Mutating a nanobody against a bacterial four helix bundle

The target is a four helix bundle protein from a Deltaproteobacteria bacterium. The site lies along its helices, where hydrophobic side chains sit among charged, mostly acidic ones.

Target sequence: MTALTRPALGGGGAASRAKELQVQNFQCYQLSIGAVRMVRPLIERIEVHDRDLGRQLRRCVSSVPLNVAEGSRSAGRNRQARYANAMGSARESTACLETAEALGYLGADELPVAVDRLDHIVAILFRLCR

The binder is a nanobody (VHH) that starts as: QVQLQESGGGLVQAGGSLRLSCAASGFTFSDYSMGWYRQAPGKEREFVAWINFIRRIRYADSVKGRFTISRDNAKNTVYLQMNSLKPEDTAVYYCARGDVWGGDDEFYWGQGTQVTVSS

In silico complex, binder last:
């Protein structure tokens, strides 16, 4: 397992920056697949009560790694658009989870880890969009 | 090598306050989310409070309004301020570090600190 770490290296030049972005994209993809895995049983719990909310969560959480993967193969505005879409989908996933908890479908104890994962993904995507 | 050390537990009268601390080492504290769980005798360990790396906070319904979680990233420490304590809050309180980076569902746990609230 690779922890998200601050770059310990002094960044220099365009080649070093490109390498840093490549590493961050790979870490973001790994985290986003992990988020899907974490959220899947929560989707199943939500669907017992509310099929539409569960379907919405399934769509947005699965969109995160798909857009990250597309962003890694894109450049310029297309890359930024894909990462922005991934970021929006991650935030929507958090909103679905919070809505489900507010409606009583999930307990307060079921959200911290999944929301924490989604917050880390957003933080990485924000850096990748710059 | 990850270590979580709780302190601040003790005996307190109902209505009183305690502040728990959890000193952390062996990892980059500011990158990780932290939480408090508790376990009363004969019961399963239950969620109390959570503060993630960007300070998003969640509480169990039973402690909302009475407990406050906070963190000091400069001191690698997470706190639980417990006010208006009730006998039902009697438990061993455990500090936990979340697993942000892995597919594992395991937390890293401290040794626990006893909180006893007398009526």
């Amino acid at each position: 397992m690779t922890a998200l770490t601050r770059p310990a290296l002094g960044g220099g030049g365009a080649a070093s920056r490109a390498k840093e972005l490549q590493v961050q994209n790979f870490q973001c993809y790994q985290l986003s697949i992990g988020a899907v895995r974490m959220v899947r049983p929560l989707i199943e719990r939500i669907e017992v009560h509310d099929r539409d909310l569960g379907r919405q969560l399934r769509r947005c959480v699965s969109s995160v790694p798909l857009n990250v993967a597309e962003g890694s193969r894109s450049a310029g505005r297309n890359r930024q658009a894909r990462y922005a879409n991934a970021m929006g989908s991650a935030r929507e996933s958090t909103a679905c989870l919070e809505t489900a908890e507010a409606l009583g479908y999930l307990g307060a104890d079921e959200l911290p880890v999944a929301v924490d994962r989604l917050d880390h993904i957003v933080a990485i995507l924000f850096r990748l969009c710059r | 090598q990850v270590q979580l050390q709780e302190s601040g537990g003790g005996l307190v009268q109902a209505g009183g306050s305690l502040r728990l601390s959890c000193a952390a080492s062996g990892f980059t504290f500011s990158d990780y989310s932290m939480g408090w769980y508790r376990q009363a005798p004969g019961k399963e360990r239950e969620f109390v409070a959570w503060i993630n790396f960007i300070r998003r906070i969640r509480y169990a319904d039973s402690v909302k309004g009475r407990f406050t979680i906070s963190r000091d990233n400069a001191k690698n420490t997470v706190y639980l301020q417990m006010n208006s304590l009730k006998p039902e809050d009697t438990a061993v309180y455990y500090c936990a570090r979340g697993d942000v980076w892995g597919g594992d569902d395991e937390f890293y746990w401290g040794q626990g600190t006893q909180v006893t609230v007398s009526s």

Both chains are numbered sequentially, without an antibody numbering scheme. All structures and changes in binding here come from computation, not measurement.

At the start, the binder's CDR2 loop lies across target Pro112, Val115 and Asp119, while CDR3 reaches target Leu31, Arg117 and His120. Each step mutates the working design, meaning the best binder so far, and is compared with it.

Step 1 is S33A, in CDR1, and it ranks higher. The serine hydrogen bonds to target Asp116, which alanine only grazes. The pose shifts, so that binder Trp50 packs against Asp116 and binder Asn52 hydrogen bonds to it, while binder Arg58 leaves target Leu111 and Pro112. Removing the hydroxyl may let the aspartate find better partners in CDR2. The mutation is kept.

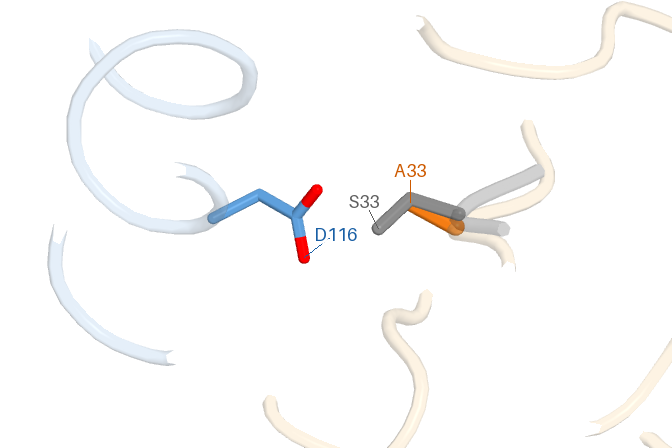
S33A beside target Asp116, with the old side chain gray, the new one orange and the target blue. Here and below, any dashes link polar atoms that lie close in one sampled model; the description keeps to bonds found in a majority of the models.

Step 2 pairs D31W in CDR1 with D99E in CDR3, and the rank is about the same. Tryptophan keeps the backbone hydrogen bond to target His120 and adds packing there. Glutamate loses the salt bridge that Asp99 makes with target Arg117, while binder Arg58 gains one with target Glu101. Gains and losses may cancel, but neither mutation is tested alone. Neither is kept.

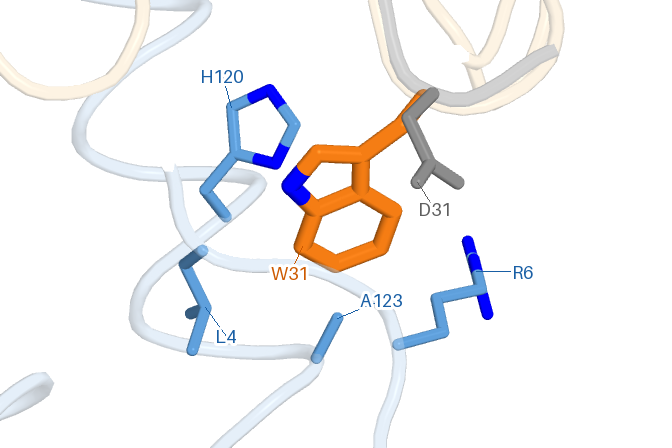
D31W with target Leu4, Arg6, His120 and Ala123.

In step 3, W101F in CDR3 is predicted to be tolerated, without gain. Both rings pack against target Leu31, and a contact with target Arg6 gives way to one with Leu4. The smaller ring seems to serve about equally well. Tryptophan stays.

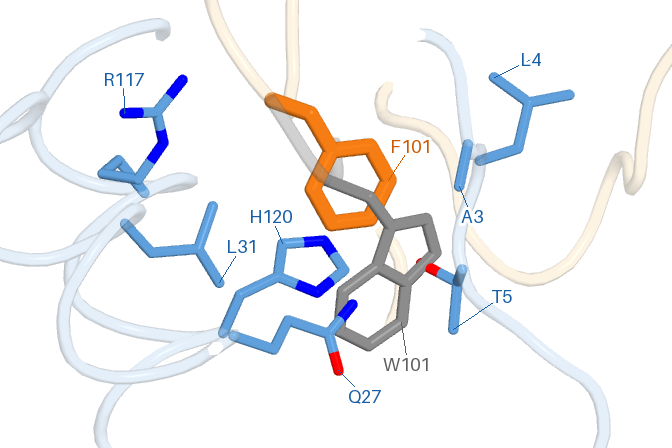
W101F among target residues including Leu4, Gln27 and Leu31.

Step 4 combines G102S and G103E in CDR3, and predicted affinity increases. Gly102 only brushes target Arg117, whereas Ser102 makes a backbone hydrogen bond to it. Gly103 has no lasting contact, whereas Glu103 forms a salt bridge with target Arg37. Replacing glycines may also stiffen the loop. The credit cannot be divided, and both mutations join the working design.

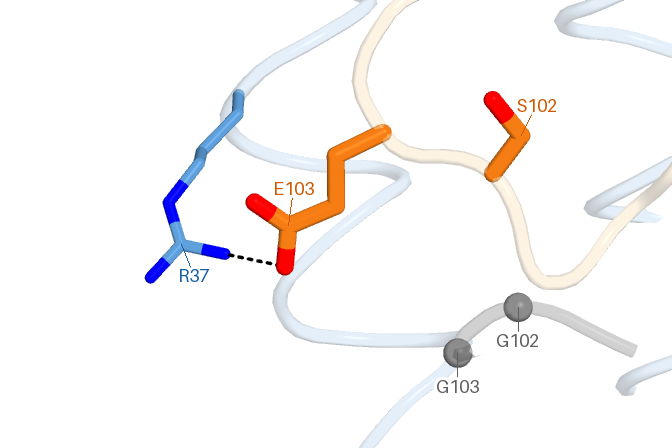
G102S and G103E near target Arg37, with the old binder laid onto the new pose.

Step 5, R58Y in CDR2, is expected to enhance affinity. In the working design, the arginine forms salt bridges with target Glu98 and Glu101. Tyrosine instead hydrogen bonds to Glu98 and packs against it and target Leu111, Pro112 and Val115. A ring with a polar tip plausibly suits this hydrophobic patch with its acidic rim.

Elsewhere, binder Val100 gains packing on target Asp116 as binder Trp50 loses it. The hydrogen bond and salt bridge acquired in step 4 also disappear, so they are not fixed features of the interface. Tyr58 is carried forward.

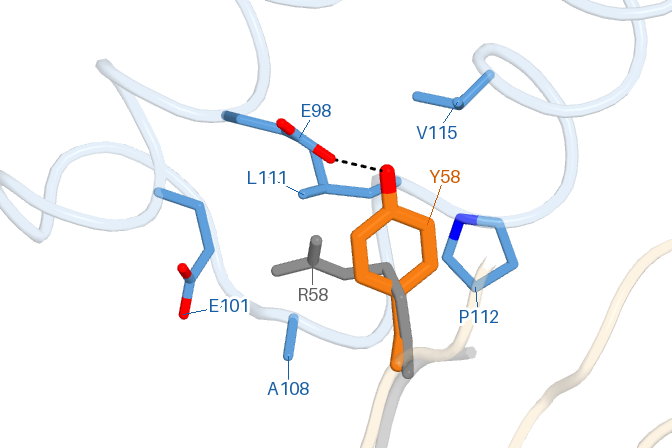
R58Y with target Glu98, Glu101, Ala108, Leu111, Pro112 and Val115.

Step 6 is V100E, in CDR3, and the predicted effect is negative. Valine packs against target Asp116, Arg117 and His120. Glutamate preserves the backbone hydrogen bond to Arg117 and the His120 contact, but puts a negative charge next to Asp116. Binder Trp101 also loses its packing on target Gln27. Repulsion between the carboxylates is a likely cause, and valine is retained.

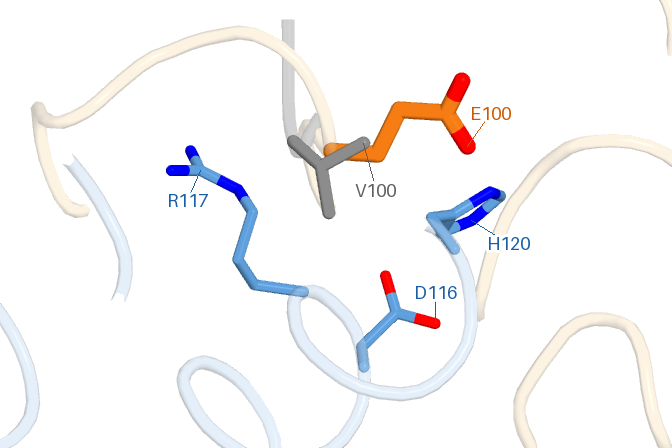
V100E with target Asp116, Arg117 and His120.

Step 7, N52I in CDR2, ranks far lower. Asparagine rests against target Asp116 and hydrogen bonds to both it and Asp119. With isoleucine, the binder cannot be placed reliably, so there are no new contacts to read. Isoleucine is similar in size but cannot donate side-chain hydrogen bonds, which suggests that the amide matters. The mutation is dropped.

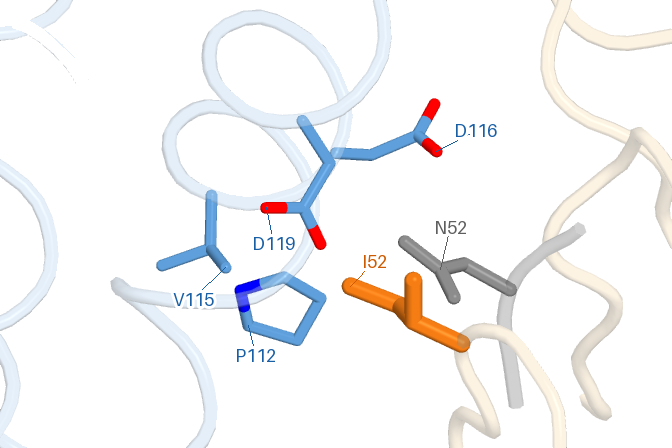
N52I with target Pro112, Val115, Asp116 and Asp119.

With S102D in step 8, predicted affinity is essentially unchanged. Serine and aspartate alike only skim target Arg117. The added charge finds no salt bridge from this CDR3 position, and the working design keeps serine.

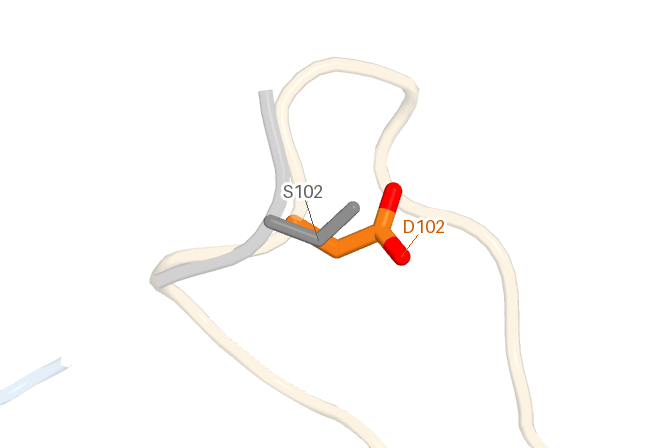
S102D, with no target residue close enough to be drawn.

Step 9 makes Y59N in CDR2 and ranks about the same. Either side chain has only glancing contact with target Ala108, so there is probably little to lose, even right beside binder Tyr58. The mutation is not adopted.

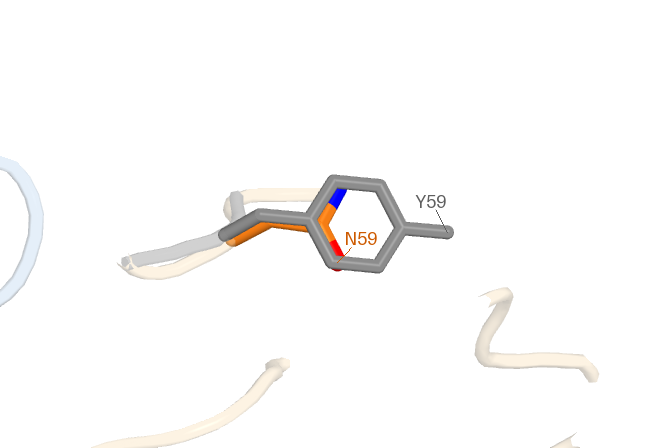
Y59N, with no target residue near enough to appear.

Step 10 joins N52P and V100L, and is predicted to be severely damaging. No trustworthy pose emerges. Proline removes the amide that bonds to target Asp116 and Asp119 and constrains the backbone, while leucine adds bulk where valine meets target Asp116, Arg117 and His120. Step 7 suggests that losing Asn52 could be enough, but the effect of leucine alone is unknown. Both are discarded.

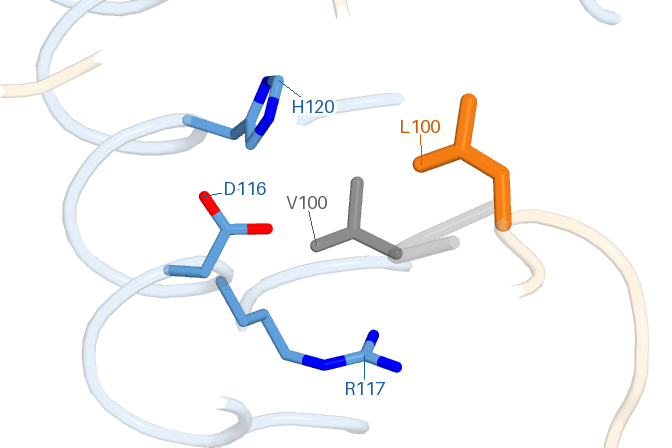
V100L with target Asp116, Arg117 and His120, the variant laid onto the earlier pose.

In step 11, N52Y is expected to reduce affinity greatly. Again the binder has no reliable placement. Tyrosine can donate a hydrogen bond, but from the far end of a large ring, so it probably cannot replace a compact amide against the target's aspartates. Asn52 stays.

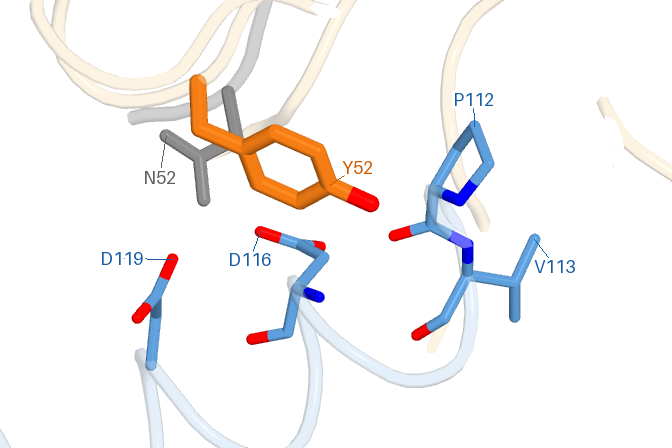
N52Y with target Pro112, Val113, Asp116 and Asp119, the variant laid onto the earlier pose.

Step 12 is D105L, in CDR3, and the predicted effect is neutral. Aspartate lies at the fringe of target Met38 and Val113, and leucine merely grazes Val113, apparently burying little of its hydrophobic surface. Binder Val100 loses its packing on target Asp116. The working design is unchanged.

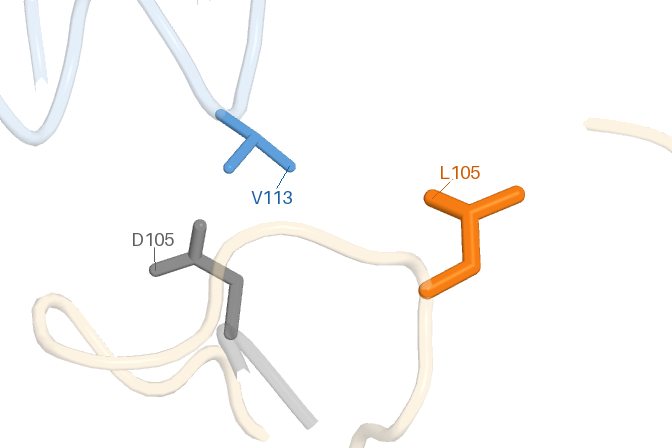
D105L near target Val113, with the old binder laid onto the new pose.

Step 13 tries W101F in the present working design, and the rank holds about level. Packing on target Gln27 and Leu31 is exchanged for packing on target Ala3, and binder Val100 comes away from target Asp116. The ring seems able to settle against different neighbors at little cost. Tryptophan is retained.

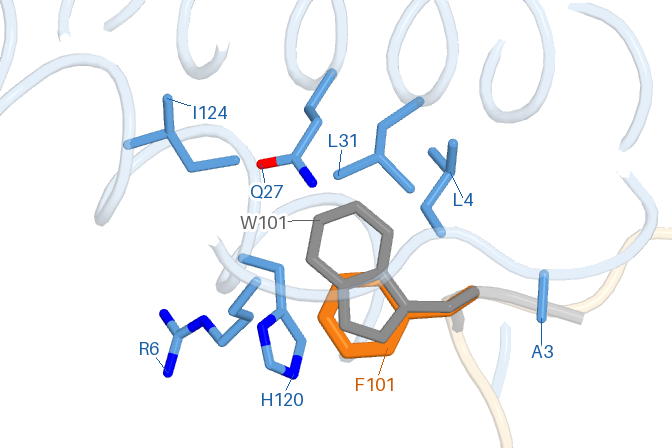
W101F among target residues including Ala3, Gln27 and Leu31.

Step 14, F107I in CDR3, is predicted to be tolerated but no better. Phenylalanine packs against target Val113, while isoleucine makes no persistent contact. Binder Trp50 takes up Val113 and binder Asp105 meets target Met38, which may compensate. The mutation is set aside.

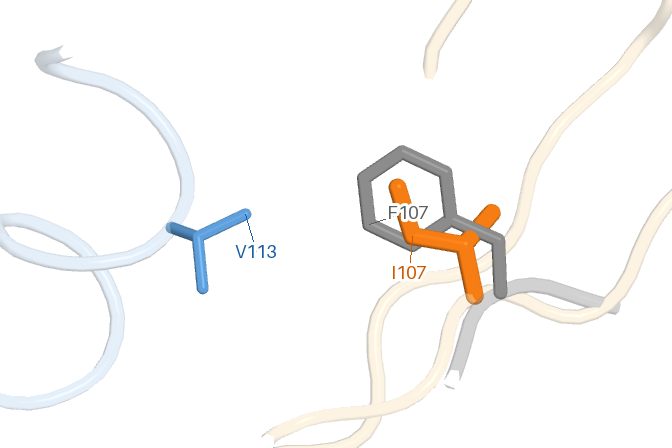
F107I beside target Val113.

Step 15 makes F107L, and predicted affinity hardly moves. Leucine scarcely reaches target Val113, but binder Trp50 again packs there, and binder Asp31 gains a backbone hydrogen bond to target His120. The ring appears dispensable, though with nothing gained Phe107 stays.

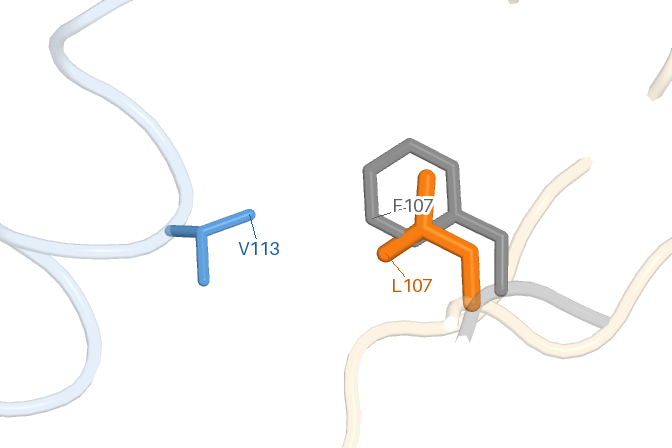
F107L beside target Val113.

Step 16 combines W101F and D105Q, and ranks about the same. The ring moves from target Gln27 and Leu31 to target Leu4 and His120. Where aspartate has only marginal contacts, glutamine packs against target Met38 and hydrogen bonds to target Arg117. Binder Val100 loses its packing on target Asp116. The contacts do not clearly explain why the additions bring no benefit, and neither mutation is kept.

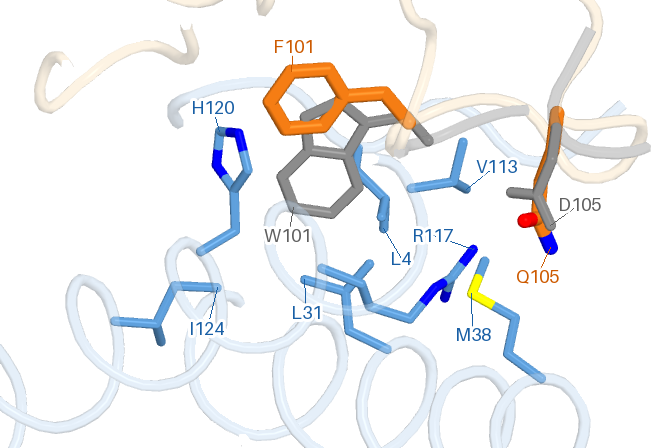
W101F and D105Q among target residues including Leu4, Leu31, Met38, Arg117 and His120.

The best design is the one from step 5, carrying S33A, R58Y, G102S and G103E. It ranks far higher than the start, and its interface is predicted with confidence.

Final sequence: QVQLQESGGGLVQAGGSLRLSCAASGFTFSDYAMGWYRQAPGKEREFVAWINFIRRIYYADSVKGRFTISRDNAKNTVYLQMNSLKPEDTAVYYCARGDVWSEDDEFYWGQGTQVTVSS

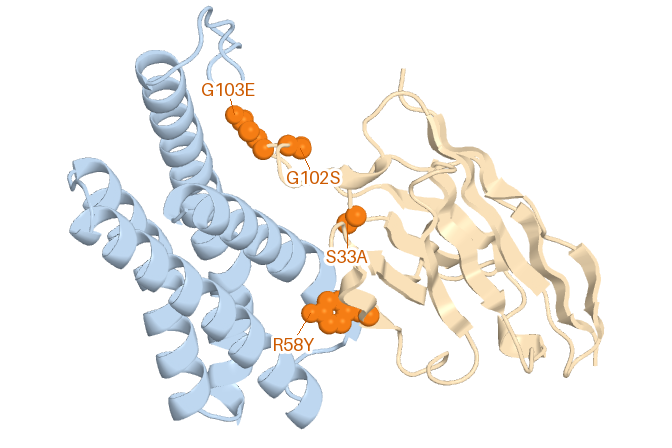
The final complex, with the target pale blue, the binder pale orange and the side chains that differ from the start as orange spheres.

Against this target, the predictions favor an interface centered on CDR2. Binder position 52 calls for asparagine, whose compact amide bonds to target Asp116 and Asp119, and position 33 does better with alanine than serine. At position 58, tyrosine is favored over arginine, covering target Leu111, Pro112 and Val115 while bonding to Glu98. Binder Phe47, Trp50, Phe53 and Ile54 supply further modelled packing, and binder Arg56 and Lys64 form salt bridges with the target's acidic residues, although none of these positions is varied.

In CDR3, the predictions favor uncharged valine at 100, and serine and glutamate together over glycines at 102 and 103. Binder positions 59, 101, 105 and 107 accept the substitutions tried without improving. The changes to avoid, on these predictions, are a negative charge at position 100, beside target Asp116, and a hydrophobic or bulky replacement for binder Asn52.